# Nanobody mutations against a copper-binding protein from Casimicrobium huifangae

A lone tryptophan marks the surface of this copper-binding protein from Casimicrobium huifangae, lying in a loop just ahead of a strand that carries two methionines.

Target sequence: MKLKNISPLLLALLTAAALISNSHAADDAKVADKSGKAIVSHTAIGVVKKLDAKSGSVVLAHEPVKSIDWPSMTMAFKVKNPTLFDKLTEGKKIEFVFTQQGRDYVVEAVK

Starting nanobody (VHH): QVQLQESGGGLVQAGGSLRLSCAASGNISSIPLLGWYRQAPGKEREFVAAINLLGYTGYADSVKGRFTISRDNAKNTVYLQMNSLKPEDTAVYYCASLGNNYWGQGTQVTVSS

Predicted complex (target, then binder):
Amino acid sequence: MKLKNISPLLLALLTAAALISNSHAADDAKVADKSGKAIVSHTAIGVVKKLDAKSGSVVLAHEPVKSIDWPSMTMAFKVKNPTLFDKLTEGKKIEFVFTQQGRDYVVEAVK
Amino acid sequence: QVQLQESGGGLVQAGGSLRLSCAASGNISSIPLLGWYRQAPGKEREFVAAINLLGYTGYADSVKGRFTISRDNAKNTVYLQMNSLKPEDTAVYYCASLGNNYWGQGTQVTVSS
Repeated sequence: MKLKNISPLLLALLTAAALISNSHAADDAKVADKSGKAIVSHTAIGVVKKLDAKSGSVVLAHEPVKSIDWPSMTMAFKVKNPTLFDKLTEGKKIEFVFTQQGRDYVVEAVK
Repeated sequence: QVQLQESGGGLVQAGGSLRLSCAASGNISSIPLLGWYRQAPGKEREFVAAINLLGYTGYADSVKGRFTISRDNAKNTVYLQMNSLKPEDTAVYYCASLGNNYWGQGTQVTVSS
């Protein structure tokens, strides 16, 4: 008698729980409705200091961003659309569009 | 839903130093950029310094070389070290989330000559 019935059910529950782990935005449905994450964008001018295509990040030394009262700073931005990598040449001064997505600032377009 | 609380203001003689602190609490996961503004009597509020989560900084020209901003991400606290203070630095100093419109209540800094 050894039917060791170690419960494999716990593994199945872990898989289902992963589908709910998008909870970061679940509570702010009211704020998310007006947050405009997908529609609120900012245009900036900056010099590409470093592109890391493997990690999907770009370091930009940008001029002030008046629409959100930012000073000039050097910041890391995320690049989620890999078709933008060709436009993010180190040393180049670019005009770009970005949005805030959680803790990340994401480059959406390079003009 | 985000609260910013300044501390460390006070009266100091010209040439002296003060260190301001700004503790951030609440839903701060969306606040990557914190900084300081100041407002002197009869003047518009002006930018002083900012720091992001990676430690990159920006400064107003009037404070470069005298003020240093730093950040302790584990404590969600930002510091402004103010050295070589001048009477022109007299103002209410506000901690703020740049671009997210969260503001502290301000702390008074008075520099006597």

All structures and effects reported here were computed from models of the complex, not measured. Numbering runs sequentially along each chain, not by an antibody scheme. Each variant was made from, and compared with, the best design up to that point, called the working design.

## Leu33→Lys/Leu54→Phe

The starting nanobody could not be placed reliably on the target, so Leu33 in CDR1 and Leu54 in CDR2 had no assignable partners. Replacing them with lysine and phenylalanine reduced predicted binding. The placement remained uncertain, and the pair was dropped.

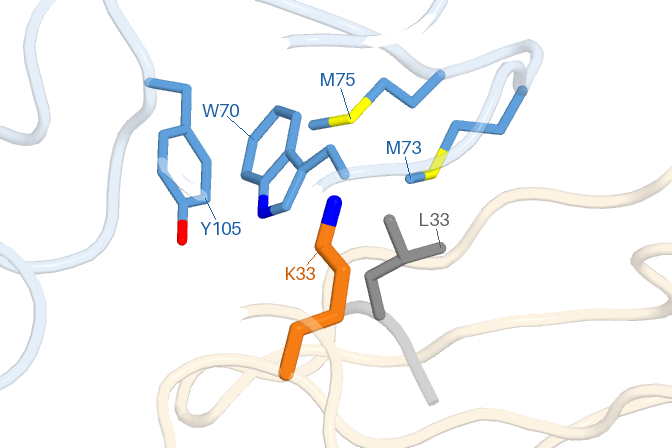
Leu33→Lys beside target Trp70, Met73, Met75 and Tyr105, with the old side chain gray, the new one orange and target residues blue. Each close-up shows one of several predicted models, with close polar atoms joined by dashes; a bond that most other predictions lack is treated as absent in the text.

## Gly58→Asn/Leu98→Ile

This variant added an amide in CDR2 and a β-branched side chain in CDR3, both at positions without defined contacts. It ranked worse and offered no dependable structure to explain why.

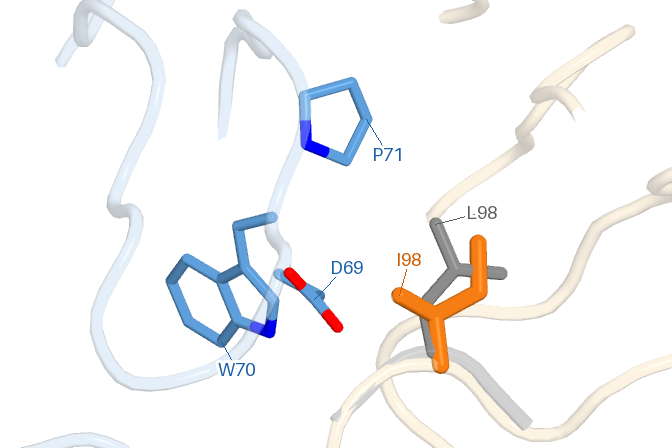
Leu98→Ile with target Asp69, Trp70 and Pro71, the old binder overlaid on the new pose.

## Asn100→Ser

Binder Asn100 in CDR3, also without a known partner, became a smaller polar residue. Predicted binding was essentially unchanged, and asparagine was retained.

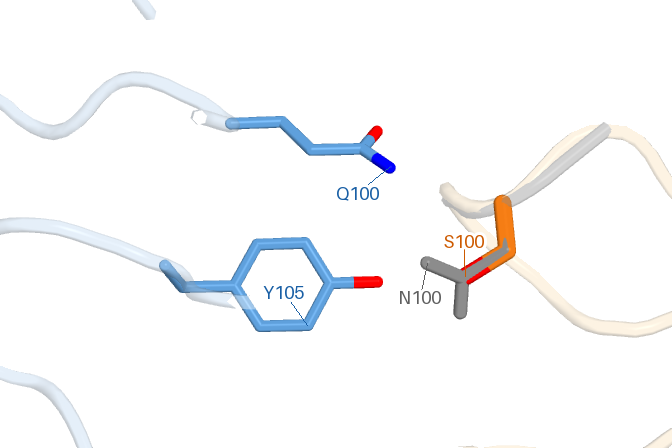
Asn100→Ser with target Gln100 and Tyr105, the old binder overlaid on the new pose.

## Pro32→Leu/Leu33→Ser

These mutations removed a backbone-constraining proline and a hydrophobic side chain from CDR1, neither with established contacts. Together they were predicted to be deleterious. The binding mode stayed unresolved, and both were discarded.

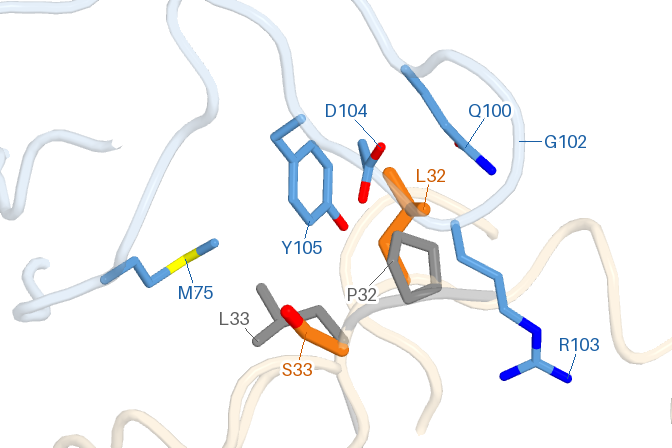
Pro32→Leu/Leu33→Ser with target Met75, Gln100, Arg103 and Tyr105, the old binder overlaid on the new pose.

## Tyr56→Gln

A flexible amide replaced the ring of CDR2 Tyr56, whose partners were undefined. The variant ranked worse, with no trustworthy contacts to account for it.

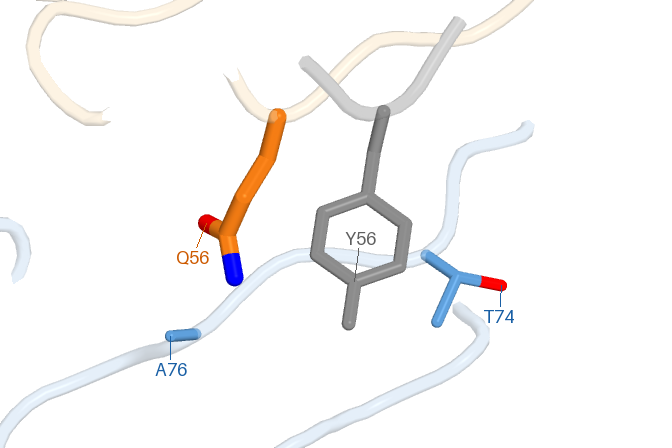
Tyr56→Gln near target Thr74 and Ala76.

## Ser30→Glu

A negative charge was introduced at Ser30 in the still unplaced CDR1. The mutation was predicted to be neutral and left the placement uncertain, so the starting sequence remained the working design.

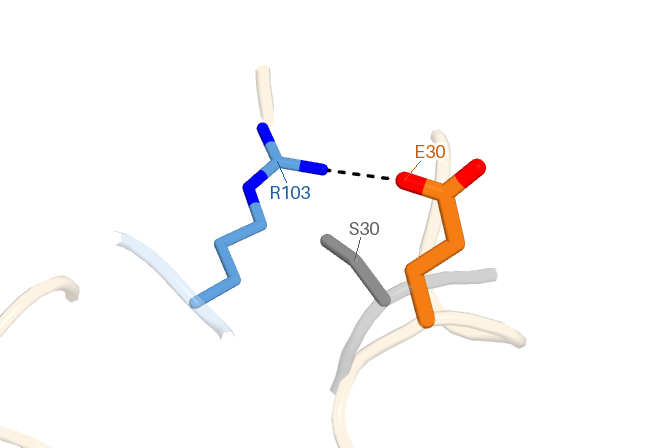
Ser30→Glu with target Arg103, the old binder overlaid on the new pose.

## Asn52→Leu/Gly58→Asn

Two CDR2 positions without assigned contacts changed, one gaining a hydrophobic side chain and the other an amide. Predicted binding improved, and this became the working design.

The nanobody now adopted a well-defined pose. Leu52 lay against target Met75 and Tyr105, while Asn58 rested on target Met73 and hydrogen-bonded to the Thr74 backbone. Leucine plausibly suited that nonpolar patch, and asparagine the polar backbone of the strand. Neither mutation was tested alone, and Gly58→Asn had already appeared in a lower-ranked pair, so the gain could not be assigned to either.

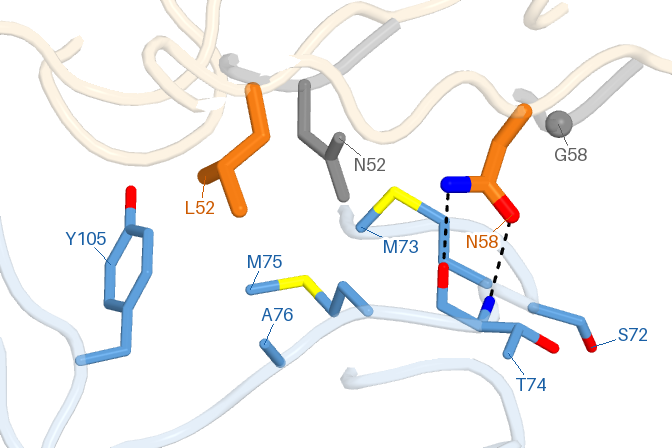
Asn52→Leu/Gly58→Asn with target Met73, Thr74, Met75 and Tyr105.

## Tyr56→Asp/Leu98→Ile

In the working design, Tyr56 covered target Val59, Met75 and Ala76. Leu98 contacted target Met73 and made a backbone hydrogen bond to Trp70. Mutating both greatly reduced predicted binding, and the defined pose was lost. Removing the ring or reshaping the leucine may have cost packing that this arrangement needed.

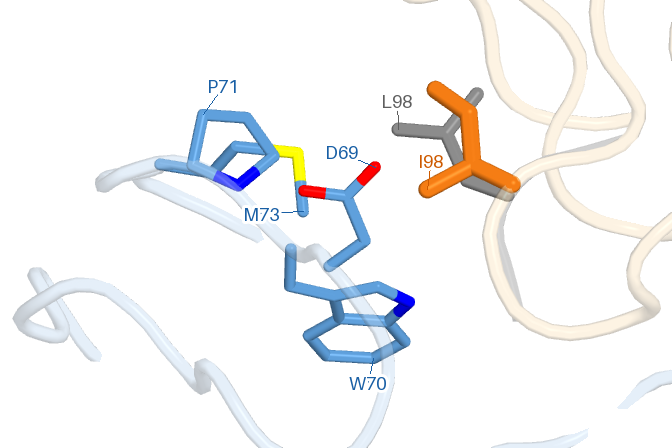
Leu98→Ile beside target Asp69, Trp70, Pro71 and Met73.

## Pro32→Asn

Binder Pro32 nestled against target Gln100, Arg103 and Tyr105. With asparagine there, the variant ranked worse and could no longer be placed reliably. In this background, proline probably contributed packing, loop rigidity or both.

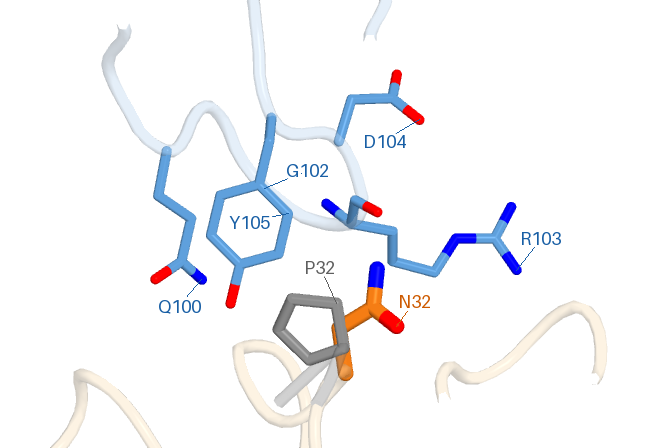
Pro32→Asn with target Gln100, Gly102, Arg103 and Tyr105, the variant overlaid on the earlier pose.

## Ser29→Ile/Gly99→Ser

CDR1 Ser29 grazed target Arg103, and CDR3 Gly99 lay just within reach of target Ile68 and Trp70. Enlarging both was predicted to destabilize the complex, and the pose became uncertain. Crowding near the tryptophan was one possible cause, although the two mutations were not separated.

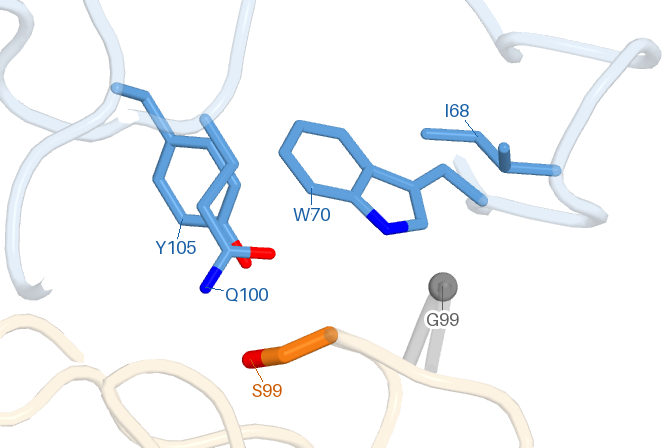
Gly99→Ser with target Ile68, Trp70, Gln100 and Tyr105, the variant overlaid on the earlier pose.

## Leu53→Ile/Asn101→Gly

CDR2 Leu53 leaned on target Arg103, whereas CDR3 Asn101 had no consistent partner. The double mutation was predicted to be beneficial and was carried forward. Ile53 kept the arginine contact and Gly101 made no lasting one, so the contacts did not explain the gain.

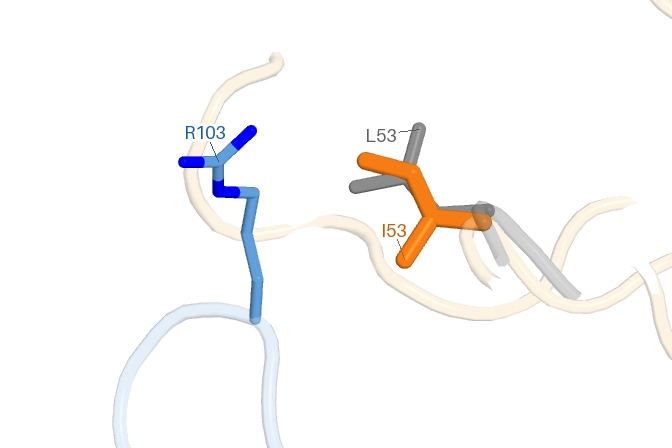
Leu53→Ile next to target Arg103.

## Pro32→Asn/Tyr56→Asp/Leu98→Ile

Three previously tested mutations were combined. Pro32 had been touching target Gln100, Arg103 and Tyr105, and Tyr56 target Val59, Met75 and Ala76. Leu98 had contacted target Trp70 and Met73, with a backbone hydrogen bond to the former. The combination ranked better and became the working design.

The pose shifted. Asn32 hydrogen-bonded to the backbone of target Gly102 while contacting Arg103 and Tyr105. Asp56 bonded to the target Ala76 backbone, and Ile98 sat against Trp70. Lost elsewhere were the bond from the binder Ser30 backbone to target Gln100, the contact of binder Leu33 with target Tyr105, and the bond from binder Tyr37 to the target Asp69 backbone.

Pro32→Asn and Tyr56→Asp/Leu98→Ile had each lowered the ranking separately. They may have needed each other to support the shifted pose, although the intervening Leu53→Ile/Asn101→Gly could also have mattered.

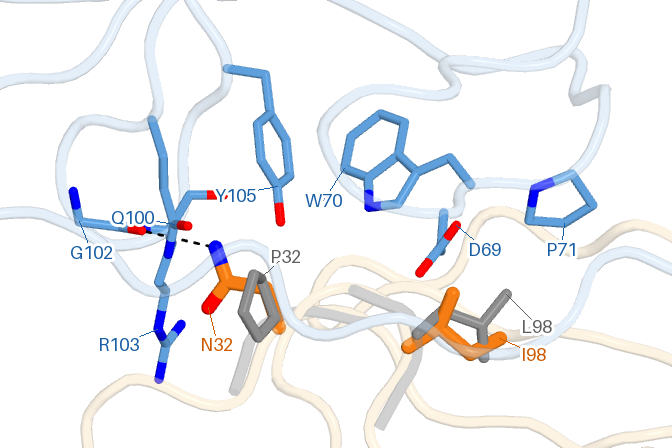
Pro32→Asn and Leu98→Ile with target Trp70, Gly102, Arg103 and Tyr105, the old binder overlaid on the new pose.

## Thr57→Arg/Gly99→Pro

CDR2 Thr57 made only marginal contact with target Thr74, as did Gly99 with target Ile68 and Trp70. Predicted binding fell sharply when they were replaced, and no dependable pose remained. Proline may have distorted CDR3 beside the tryptophan, but the bulky, charged arginine could also have been responsible.

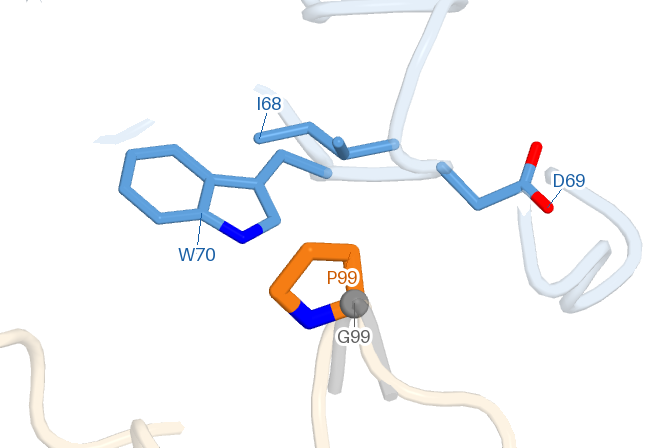
Gly99→Pro with target Ile68, Asp69 and Trp70, the variant overlaid on the earlier pose.

## Asn32→Ile/Leu52→Phe

Asn32 was bonded to the target Gly102 backbone and touched Arg103 and Tyr105, while Leu52 occupied the patch formed by target Met75 and Tyr105. The variant ranked far worse and had no clear binding mode. An isoleucine side chain cannot hydrogen-bond, and phenylalanine may have been too large for the patch. Either could have accounted for the loss.

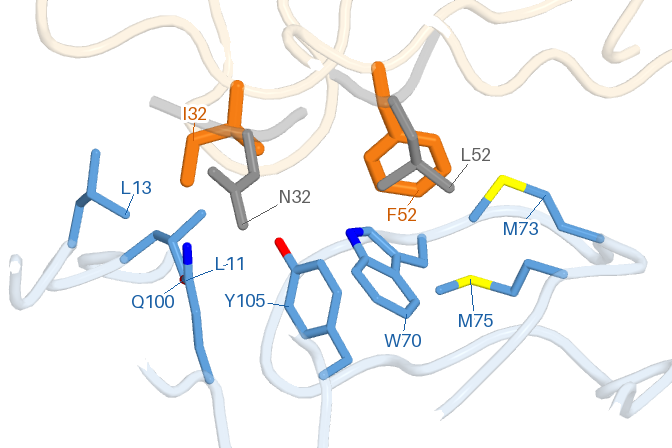
Asn32→Ile/Leu52→Phe with target Trp70, Met73, Met75, Gln100 and Tyr105.

## Asn32→Arg

The same asparagine, facing target Gly102, Arg103 and Tyr105, was changed alone to arginine. This was predicted to be strongly deleterious, and the placement became unreliable. The long side chain probably could not reproduce the short-range backbone bond, and it would have brought positive charge near target Arg103.

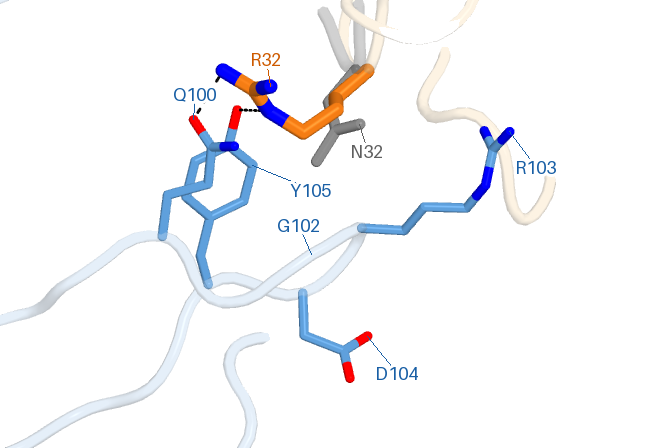
Asn32→Arg near target Gln100, Gly102, Arg103, Asp104 and Tyr105.

## Ile31→Phe

An aromatic ring was introduced at CDR1 Ile31, which had no persistent contact with the target. The mutation was predicted to stabilize the complex and was kept. The pose shifted, yet Phe31 also stayed clear of the target. Any benefit was presumably indirect, perhaps through the shape of CDR1.

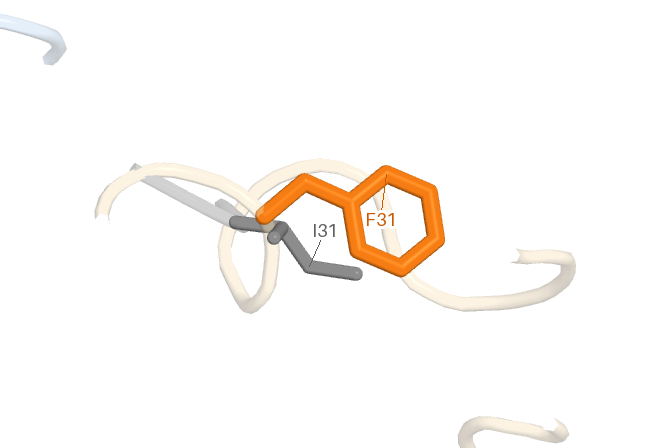
Ile31→Phe, with no target residue close enough to be drawn.

## Asn32→Tyr

In the new working design, Asn32 retained its hydrogen bond to the target Gly102 backbone. Tyrosine at this position reduced predicted binding by a large margin. The ring contacted target Gln100, Gly102 and Arg103, but the bond disappeared, the pose moved and binder Leu54 lost contact with target Arg103. Extra packing apparently could not replace a small, well-placed polar group.

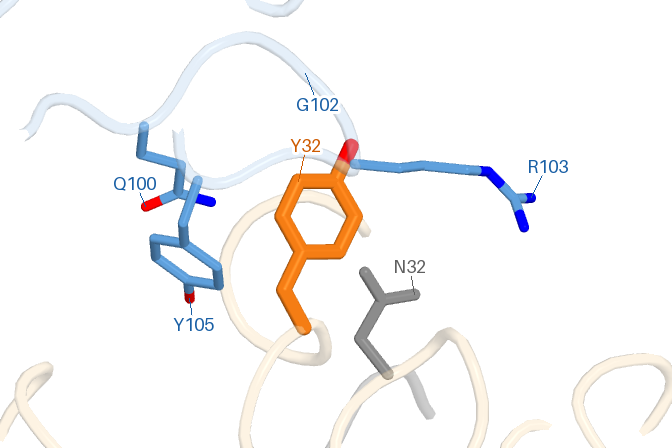
Asn32→Tyr with target Gln100, Gly102, Arg103 and Tyr105.

## Leu33→Asp

Binder Leu33 rested against target Trp70 and Met73. The aspartate variant ranked far worse and lost its defined pose. A carboxylate would be costly to bury against these nonpolar side chains. The earlier pairs containing lysine or serine here were consistent with a preference for a hydrophobic residue, though they did not isolate it.

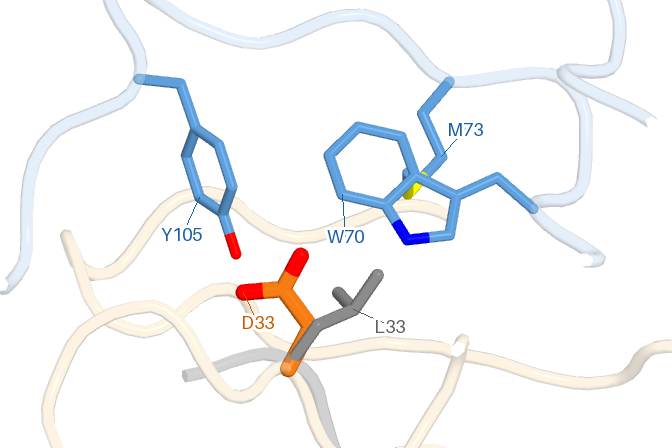
Leu33→Asp with target Trp70, Met73 and Tyr105, the variant overlaid on the earlier pose.

## The best design and what the target favors

The best design carried Ile31→Phe/Pro32→Asn/Asn52→Leu/Leu53→Ile/Tyr56→Asp/Gly58→Asn/Leu98→Ile/Asn101→Gly. It ranked far above the starting nanobody, and its interface was predicted with confidence.

Final sequence: QVQLQESGGGLVQAGGSLRLSCAASGNISSFNLLGWYRQAPGKEREFVAAILILGDTNYADSVKGRFTISRDNAKNTVYLQMNSLKPEDTAVYYCASIGNGYWGQGTQVTVSS

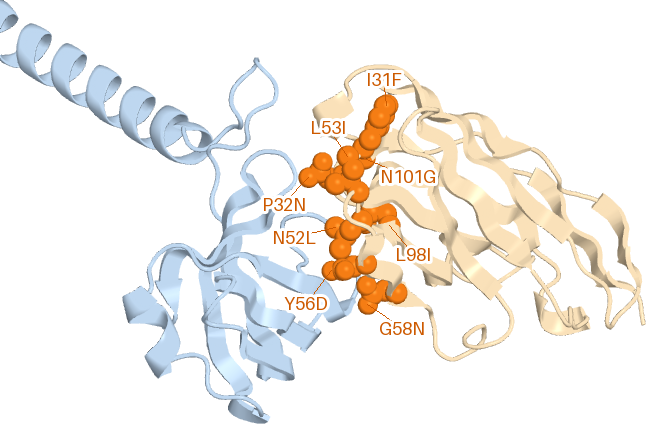
The whole final complex, with the target pale blue, the binder pale orange and side chains that differ from the start as orange spheres.

The predictions favored hydrophobic cover for the target's tryptophan and methionines. Binder Leu33 met target Trp70 and Met73, Ile98 met Trp70, and Leu52 met Met75 and Tyr105. Framework Phe47 lay on target Pro71, while binder Ile53 and Leu54 lay against target Arg103.

Around this core, the models favored short polar side chains that reached the target backbone: binder Asn32 to Gly102, Asp56 to Ala76 and Asn58 to Thr74. Asn32, Asp56 and Ile98 were favorable only when introduced together, and are best treated as a set.

The predictions argued against bulky or hydrophobic replacements for binder Asn32 and against charge at position 33. Less certainly, since they were tested only in pairs, they disfavored phenylalanine at binder position 52 and replacement of Gly99 beside the target's tryptophan.